Interviewer: The target is a Coenzyme Q-binding protein COQ10 START domain-containing protein: MAGHTDNSIVIDAPLDLVWDMTNDLAGWPGLFSEYAAVEILEDTTGEQGREITFRLTMHPDEDGNVWSWVSKRVPDPRRRQVRAHRVETGPFEYMNIYWEYKPEGDGVRMRWVQDFHMKDTAPVSDDGMTEHLNRNTAVQMQLIKRKVEEAAARAKTAAGR

The starting design is an 86-residue minibinder: SFDDFSPEDRELADELKDEFLSLVEKEAPGFDKNDERQMRIVESIAQNILIEGIERGLDADQIRVLGERQAKSVGIPSSFFFNFFQ

Here is the predicted structure of the unmutated complex.
């Protein structure tokens, strides 16, 4: 059976700020605990709008291994949605990603959906990766929430002075 | 690295590591990383402690370091805290 995750968090900040900060790939090392670097390989406009191909590089693990892969990302700012997938699939047969941003109360619900299947040769099953992704996504979404809300608070303070 | 933390953040990180170990001893006594049930308990404790660290002001680099210290303290790979999905 294929893997599926669907996680969300409410961020108490303006929609434009949430969108802009979370889609600024160059800022991802400060937004995610696990990424050491992001390299934009291609940034073009096609039939689906803007398409970004980029390389993610993680911090070294305890054995000194450095994981890195290429993904493609298609943001749709009018719908406040993002579709993405891993180009270099690594242990996945495929990893397809959907983000959406919807107003909720005075804030924004940021939702991440992943649909994937692990290779037979992968050390982790679809269920195992599902549990892993859900736990680690909760941590990463909390980091993003805090970072964006702090930026929102600073913007209000600067405007009120 | 942990040496780059401010004194206040170092004290917080040490407090959170001590809390992590206390909860592991309480909820998974005699922790065996090969026991799937105990592993899930420890991972849940780690997640909750990392979230507390975020709420108390630790940034992304500091949370990574705290996660690495939690993993090391119970003898599991730090890669258990990495996402691979973007």
């Amino acid at each position: 059976m294929a893997g599926h995750t669907d996680n969300s968090i409410v961020i108490d900040a303006p929609l434009d700020l949430v969108w802009d900060m979370t889609n600024d790939l160059a800022g991802w090392p400060g937004l995610f605990s696990e990424y050491a670097a992001v390299e934009i390989l291609e940034d073009t406009t096609g039939e689906q709008g803007r398409e970004i191909t980029f390389r993610l590089t993680m911090h070294p693990d305890e054995d000194g291994n450095v994981w890195s892969w290429v993904s493609k990302r298609v943001p749709d700012p009018r719908r406040r949605q993002v579709r993405a997938h891993r180009v270099e699939t690594g242990p996945f047969e495929y990893m397809n990603i959907y983000w959406e941003y919807k107003p909720e109360g005075d804030g924004v619900r940021m939702r991440w959906v992943q649909d994937f299947h692990m290779k037979d040769t992968a050390p982790v099953s679809d269920d195992g990766m599902t549990e892993h992704l859900n736990r680690n996504t909760a941590v990463q979404m909390q980091l993003i929430k805090r970072k964006v809300e702090e930026a929102a608070a600073r913007a209000k303070t600067a405007a009120g002075r | 690295s942990f040496d780059d933390f401010s004194p206040e953040d170092r004290e917080l990180a040490d407090e959170l590591k001590d809390e992590f170990l206390s909860l592991v001893e309480k909820e998974a006594p005699g922790f065996d990383k090969n026991d799937e049930r105990q592993m899930r308990i420890v991972e849940s404790i780690a997640q909750n402690i990392l979230i507390e660290g975020i709420e108390r002001g630790l940034d992304a680099d500091q949370i990574r370091v705290l996660g690495e210290r939690q993993a090391k303290s119970v003898g599991i790979p730090s890669s258990f805290f990495f996402n691979f999905f973007q």

Where do they meet?

Designer: The binder's second helix lies along a target helix bearing R135, V139, Q142, L143 and R146. Its third helix reaches target S33, H59 and L143. Its tail, a loop ending in Q86, extends among target strand residues such as S71, M95, W112 and Q114. All structures and binding effects here are computed, and only experiments could confirm them.

Interviewer: Each candidate is compared with the parent, the best design so far. How does P77Y fare?

Designer: It ranks about level with the parent and is not kept. Proline in the binder's tail only grazes target E62, whereas tyrosine rests against E62 and D63 and hydrogen-bonds to D63. The added contact brings no evident benefit.

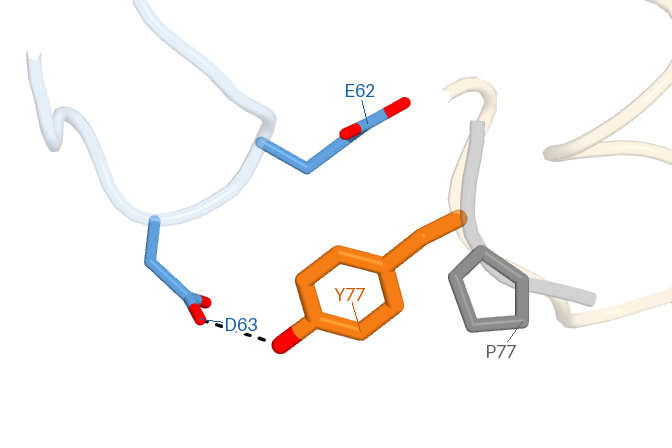
P77Y is shown near target E62 and D63, with the old side chain gray, the new one orange and target residues blue. In every panel, a dashed line is a polar contact in that particular model; the description keeps to bonds found in a majority of the models.

Interviewer: What about G57Q+F80Y+F85N?

Designer: The combination is predicted to be tolerated, and the parent stays. Binder Q57 gains a backbone hydrogen bond to target R146, while Y80 keeps the one to target H132. The smaller, polar N85 loses target W112 but still meets M95, Q114 and L133. The ring at 85 may be dispensable, though the edits could offset each other.

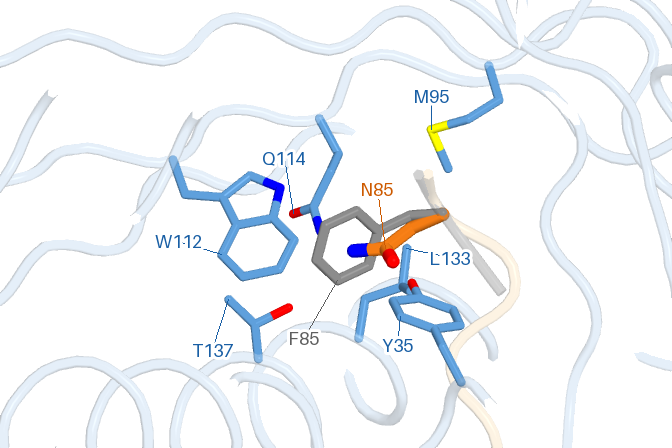
F85N is shown among target M95, W112, Q114 and L133.

Interviewer: And Q47Y, in the second helix?

Designer: Predicted affinity hardly moves, so the edit is dropped. Glutamine lies against target R135, and the larger tyrosine also reaches N136 and V139. There seems to be room for a ring, but no reward for it.

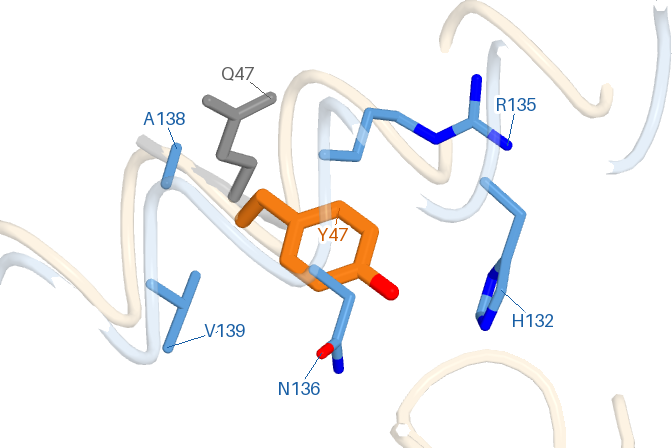
Q47Y appears beside target R135, N136 and V139.

Interviewer: What does F85Y do?

Designer: It scores about the same as the parent, which stands. This tail residue retains target M95 and L133 but loses W112 and Q114, again suggesting that some of phenylalanine's contacts matter little.

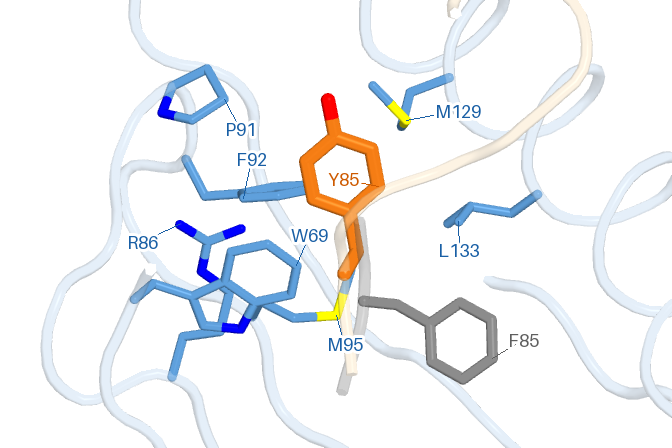
F85Y is drawn with target F92, M95 and L133.

Interviewer: How about F85G?

Designer: Predicted affinity rises, and this candidate becomes the parent. Glycine gives up the ring's packing against target M95, W112, Q114 and L133 and makes a backbone hydrogen bond to Q114. Elsewhere, binder R40, L58 and S79 gain contacts with target E131, R146 and W67, respectively. Glycine's small size and backbone freedom may let the tail settle in a way that phenylalanine, tyrosine and asparagine do not.

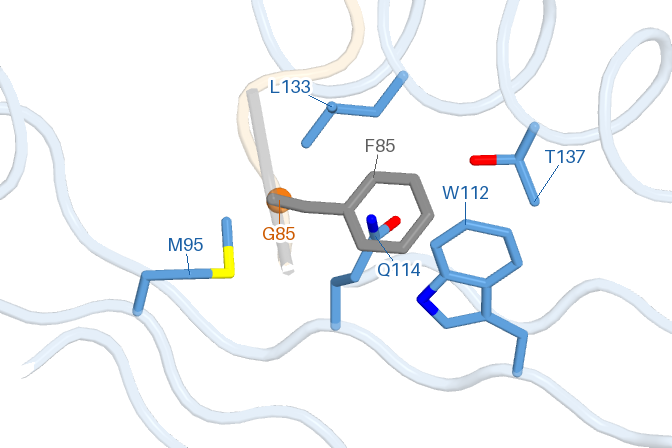
F85G is shown with target M95, W112, Q114 and L133.

Interviewer: What happens with R64T+F82R+F84M?

Designer: It ranks far worse and is set aside. In the binder's third helix, T64 keeps target S33 but loses arginine's packing and hydrogen bond with H59. In the tail, R82 bonds to the backbone of target H59 but gives up W67 and H132, while M84 loses target M58 and W67. Removing the rings from that hydrophobic patch may be costly, but no single edit can be blamed.

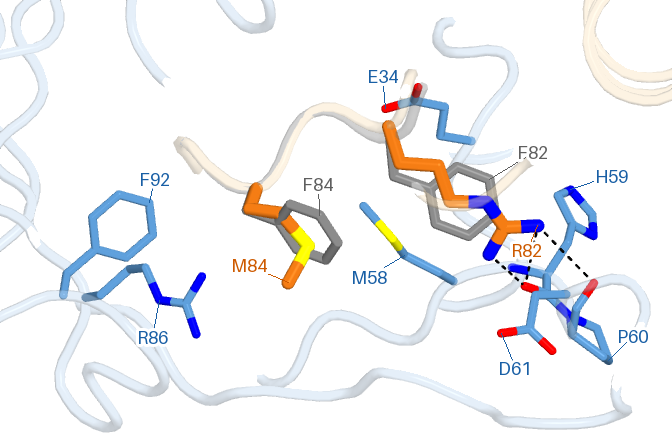
F84M and F82R appear among target E34, M58, H59, R86 and F92.

Interviewer: And E68Y+F81T+F84Q?

Designer: This set is predicted to be tolerated, without displacing the parent. Binder Y68, in the third helix, leans on target E62, while binder S78 loses its hydrogen bonds there. Binder T81 keeps a backbone bond to target N136 and adds R135. Binder Q84 holds target R86 and F92 but sheds M58, W67 and W69, so a ring at 84 appears optional.

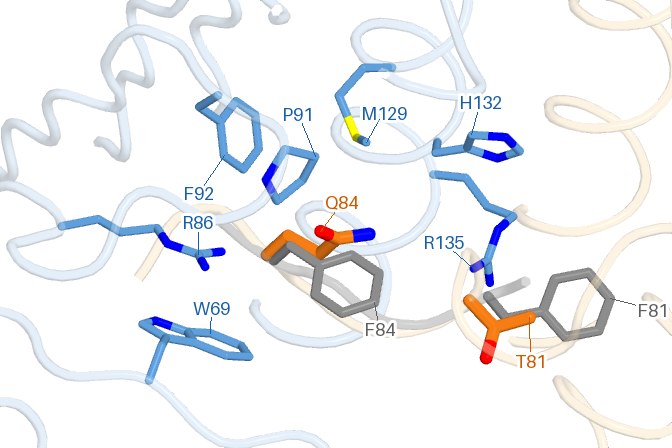
F84Q and F81T are drawn with target W69, R86, F92 and R135.

Interviewer: How does R40I compare?

Designer: It performs much like the parent in silico, and arginine stays. Isoleucine cannot form the second helix's salt bridge to target E131 and only skims E131 and R135. Binder E43 also loses its salt bridge to target R135. These charge pairs seem to contribute little overall.

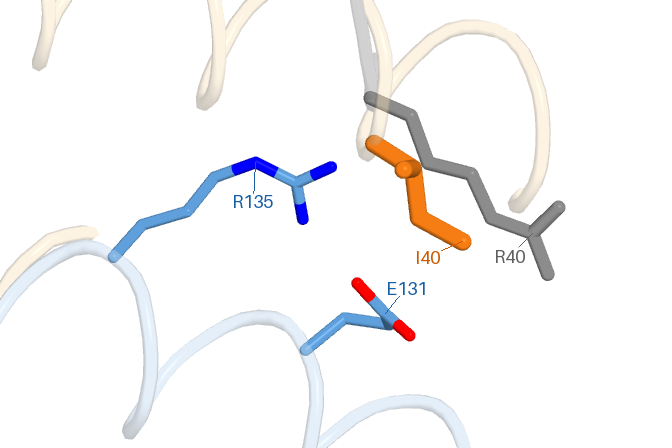
R40I is shown beside target E131 and R135.

Interviewer: What about N83F in the tail?

Designer: Predicted affinity is essentially unchanged, so the edit is not kept. Asparagine hydrogen-bonds to target Q114, N136 and T137. Phenylalanine gives those bonds up and nestles against target L133 and N136, retaining the backbone bond to E34. Hydrophobic contact may roughly repay the lost polar bonds.

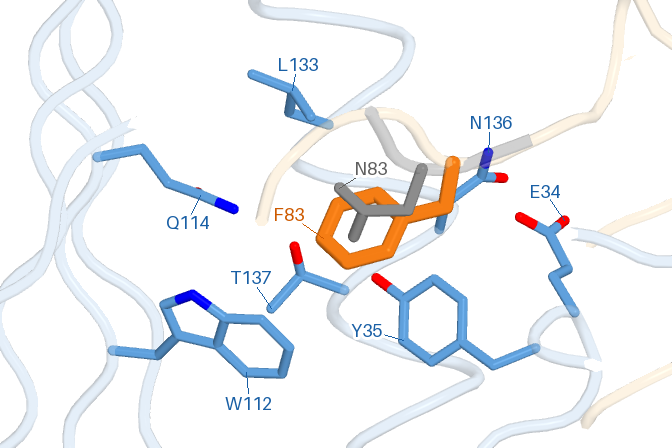
N83F appears among target E34, Q114, L133, N136 and T137.

Interviewer: And Q47S?

Designer: It scores above the parent and is carried forward. Serine keeps target R135 but lets go of V139, and binder S44 now meets R135 too. Binder E43 loses its salt bridge, and binder F80 its backbone bond to target H132. The contacts do not readily explain the gain. Since tyrosine brings no benefit, perhaps a small residue simply lets the helices sit together more easily.

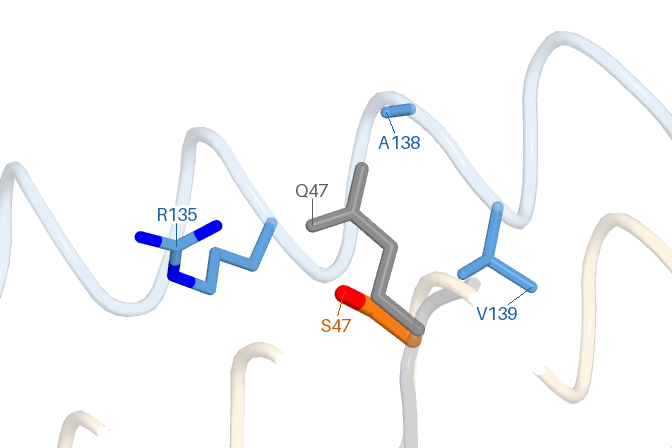
Q47S is drawn with target R135, A138 and V139.

Interviewer: What does E43L+D61H+F84T do?

Designer: It outperforms the parent in silico and replaces it. The tail shifts: binder F84 lies against target M58, W67, W69 and F92, whereas T84 sits among target E34, W112, N136, T137 and Q140. Its hydroxyl bonds to target E34 and Y35, and its backbone to E34 and Q114, plausibly suiting this partly polar pocket. Binder L43 trades glutamate's hydrogen bond with target H132 for packing against R135. Binder position 61 has no lasting target contact either way. The gain belongs to the set.

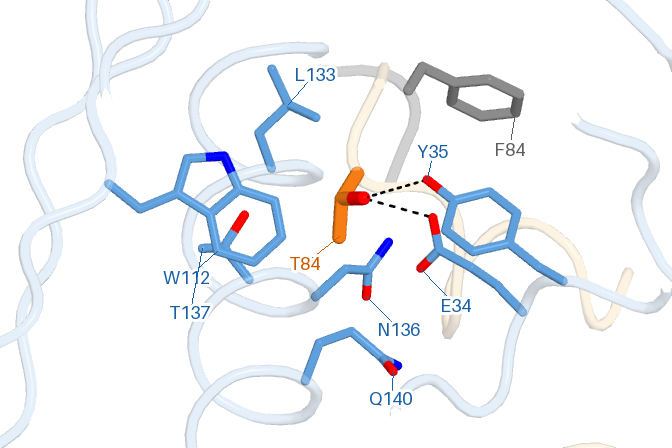
F84T is shown near target E34, Y35, W112 and Q140, with the old binder laid onto the new pose.

Interviewer: How does F81S fare?

Designer: Predicted affinity falls sharply, and the parent stays. Binder F81 only brushes target H132 and N136, yet with serine the binder cannot be placed reliably. Those light contacts do not explain it. Threonine is tolerated here in an earlier combination, so any need for the ring may depend on the tail's new arrangement.

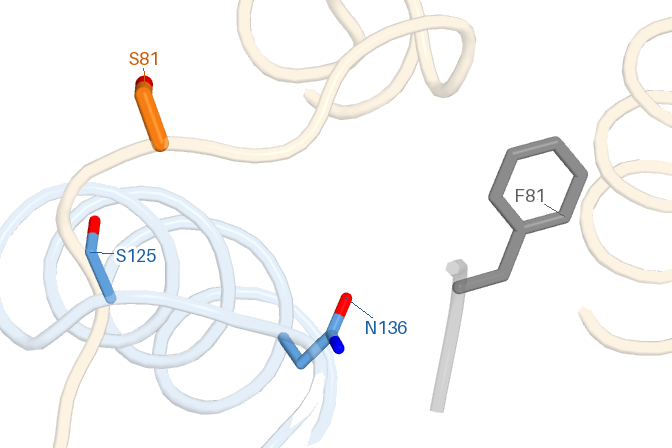
F81S is shown with target S125 and N136, the variant laid onto the parent's pose.

Interviewer: And F80L?

Designer: The edit is predicted to be severely damaging and is discarded. Binder F80 makes backbone hydrogen bonds to target H132 and N136, while the leucine candidate has no dependable bound arrangement. Leucine has the same backbone groups, and tyrosine is tolerated in an earlier combination, so an aromatic ring may help shape the tail.

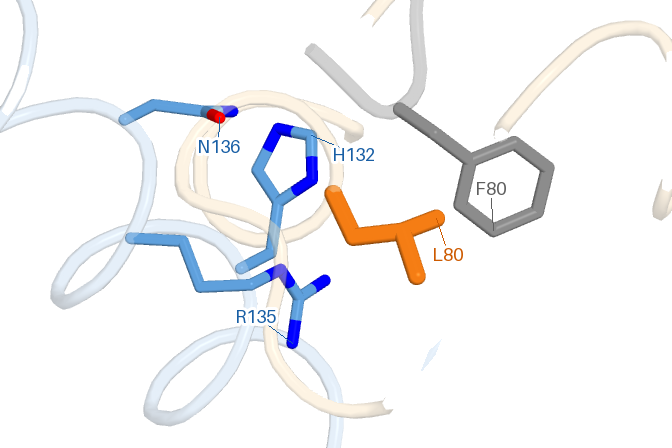
F80L appears near target H132, R135 and N136, the variant laid onto the parent's pose.

Interviewer: What about F80L+F81L+N83S?

Designer: It scores far below the parent and is dropped. In the parent, this stretch of tail bonds through its backbone to target H132 and N136. The candidate's placement is too uncertain to describe new contacts. F80L alone could account for the fall, so the other edits cannot be judged.

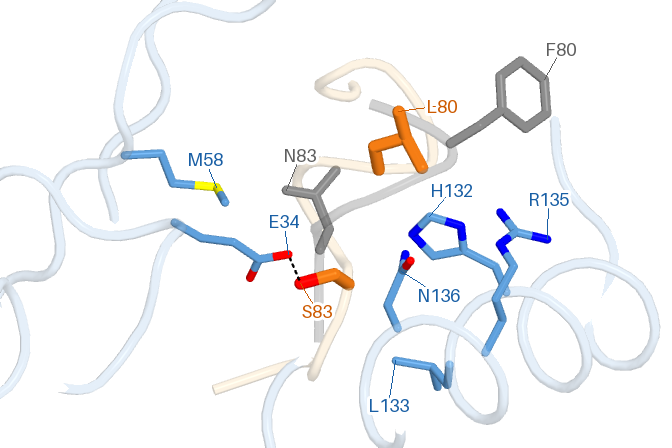
N83S and F80L are drawn with target E34, H132, L133 and N136.

Interviewer: How does S47F+A60F+Q86D compare?

Designer: It underperforms heavily in silico, with no trustworthy placement, so the parent remains. Binder S47 lies near target R135 and V139, and binder A60 touches target L143, where a ring might crowd the helices. Binder Q86 rests against target W28, I97 and W112, hydrophobic surroundings that may disfavor a short, charged aspartate. Neither explanation is isolated.

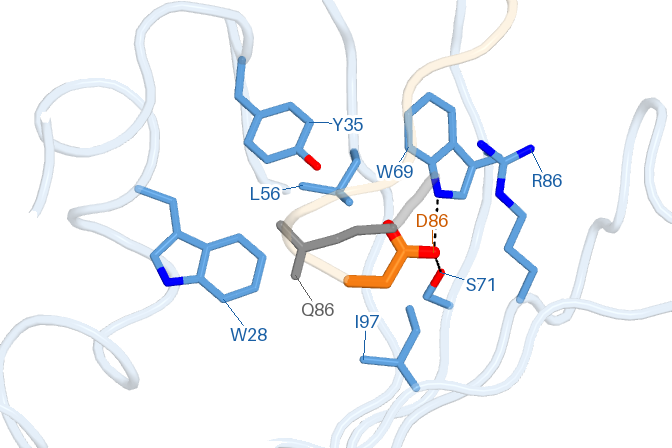
Q86D is shown among target W28, Y35, W69, S71 and I97.

Interviewer: What happens with L43E?

Designer: It ranks worse, so leucine stays. Leucine lies against target R135, whereas the restored glutamate scarcely reaches target H132. Binder T84 and Q86 also lose their hydrogen bonds to target Y35. This single reversal supports leucine's own contribution, perhaps through contact with the nonpolar stem of the target's arginine.

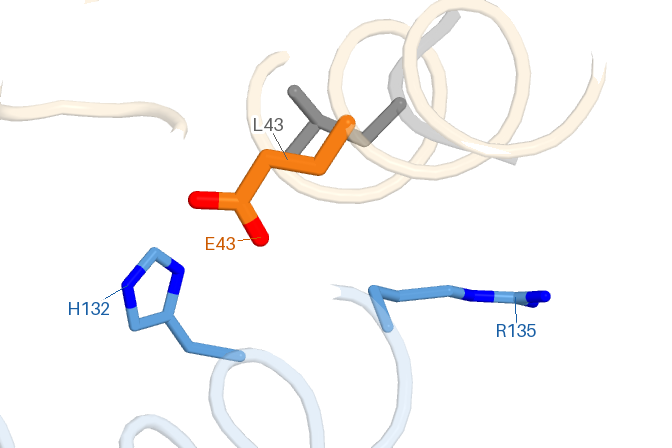
L43E appears beside target H132 and R135.

Interviewer: And L50F+E55N+Q86T?

Designer: Predicted affinity falls, and the set is not kept. In the binder's second helix, F50 meets target V139 as leucine does, and N55 gains a hydrogen bond to target Q142. However, binder I54 loses target V139, and binder I63 loses target L143. The shorter T86 keeps target W28, Y35 and S71 but loses I97, W112 and W69. Disturbed helix packing, reduced reach at the tail's tip, or both may be responsible.

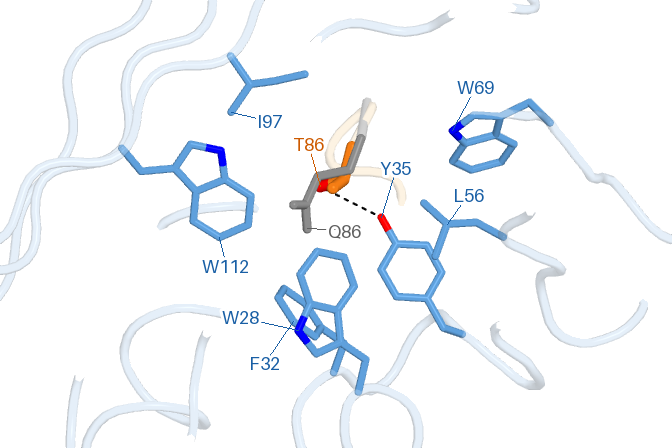
Q86T is drawn with target W28, Y35, W69, I97 and W112.

Interviewer: Which design ranks best overall?

Designer: The one carrying E43L+Q47S+D61H+F84T+F85G, which ranks far better than the start in the predictions: SFDDFSPEDRELADELKDEFLSLVEKEAPGFDKNDERQMRIVLSIASNILIEGIERGLDAHQIRVLGERQAKSVGIPSSFFFNTGQ

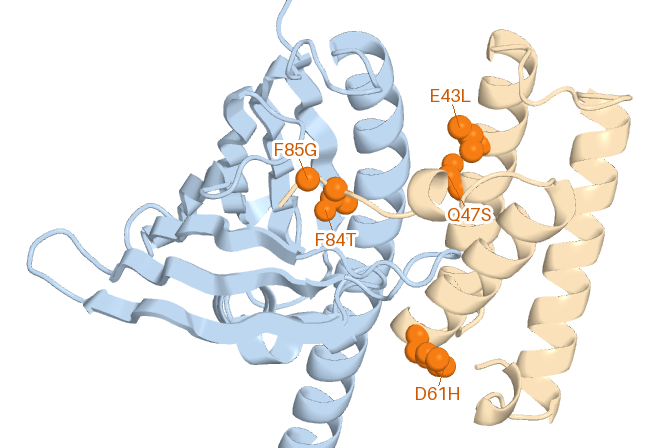
The whole final complex shows the target in pale blue and the binder in pale orange, with side chains that differ from the start as orange spheres.

Interviewer: What does this target want from a binder?

Designer: The predictions favor an aliphatic face, made of binder L50, I51, I54, A60 and I63, against target V139, Q142 and L143. Near target R135, they prefer leucine to glutamate at binder position 43, and a small serine at 47. Binder R64 and S78 supply contacts with the target's loops at S33, H59 and E62.

In the binder's tail, they favor keeping phenylalanine at 80 and 81, with glycine at 85. A small, hydrogen-bonding threonine at 84 fits beside target E34 and Y35, and a long, neutral glutamine at 86 reaches target W28, I97 and W112, although the evidence for both comes from combined edits.

They argue against leucine at binder position 80 and serine at 81. Less certainly, they disfavor shortening or charging 86, crowding the helical face with rings, or replacing R64 and F82 together. Extra contact alone, as tyrosine provides at 47 or 77, brings no predicted gain.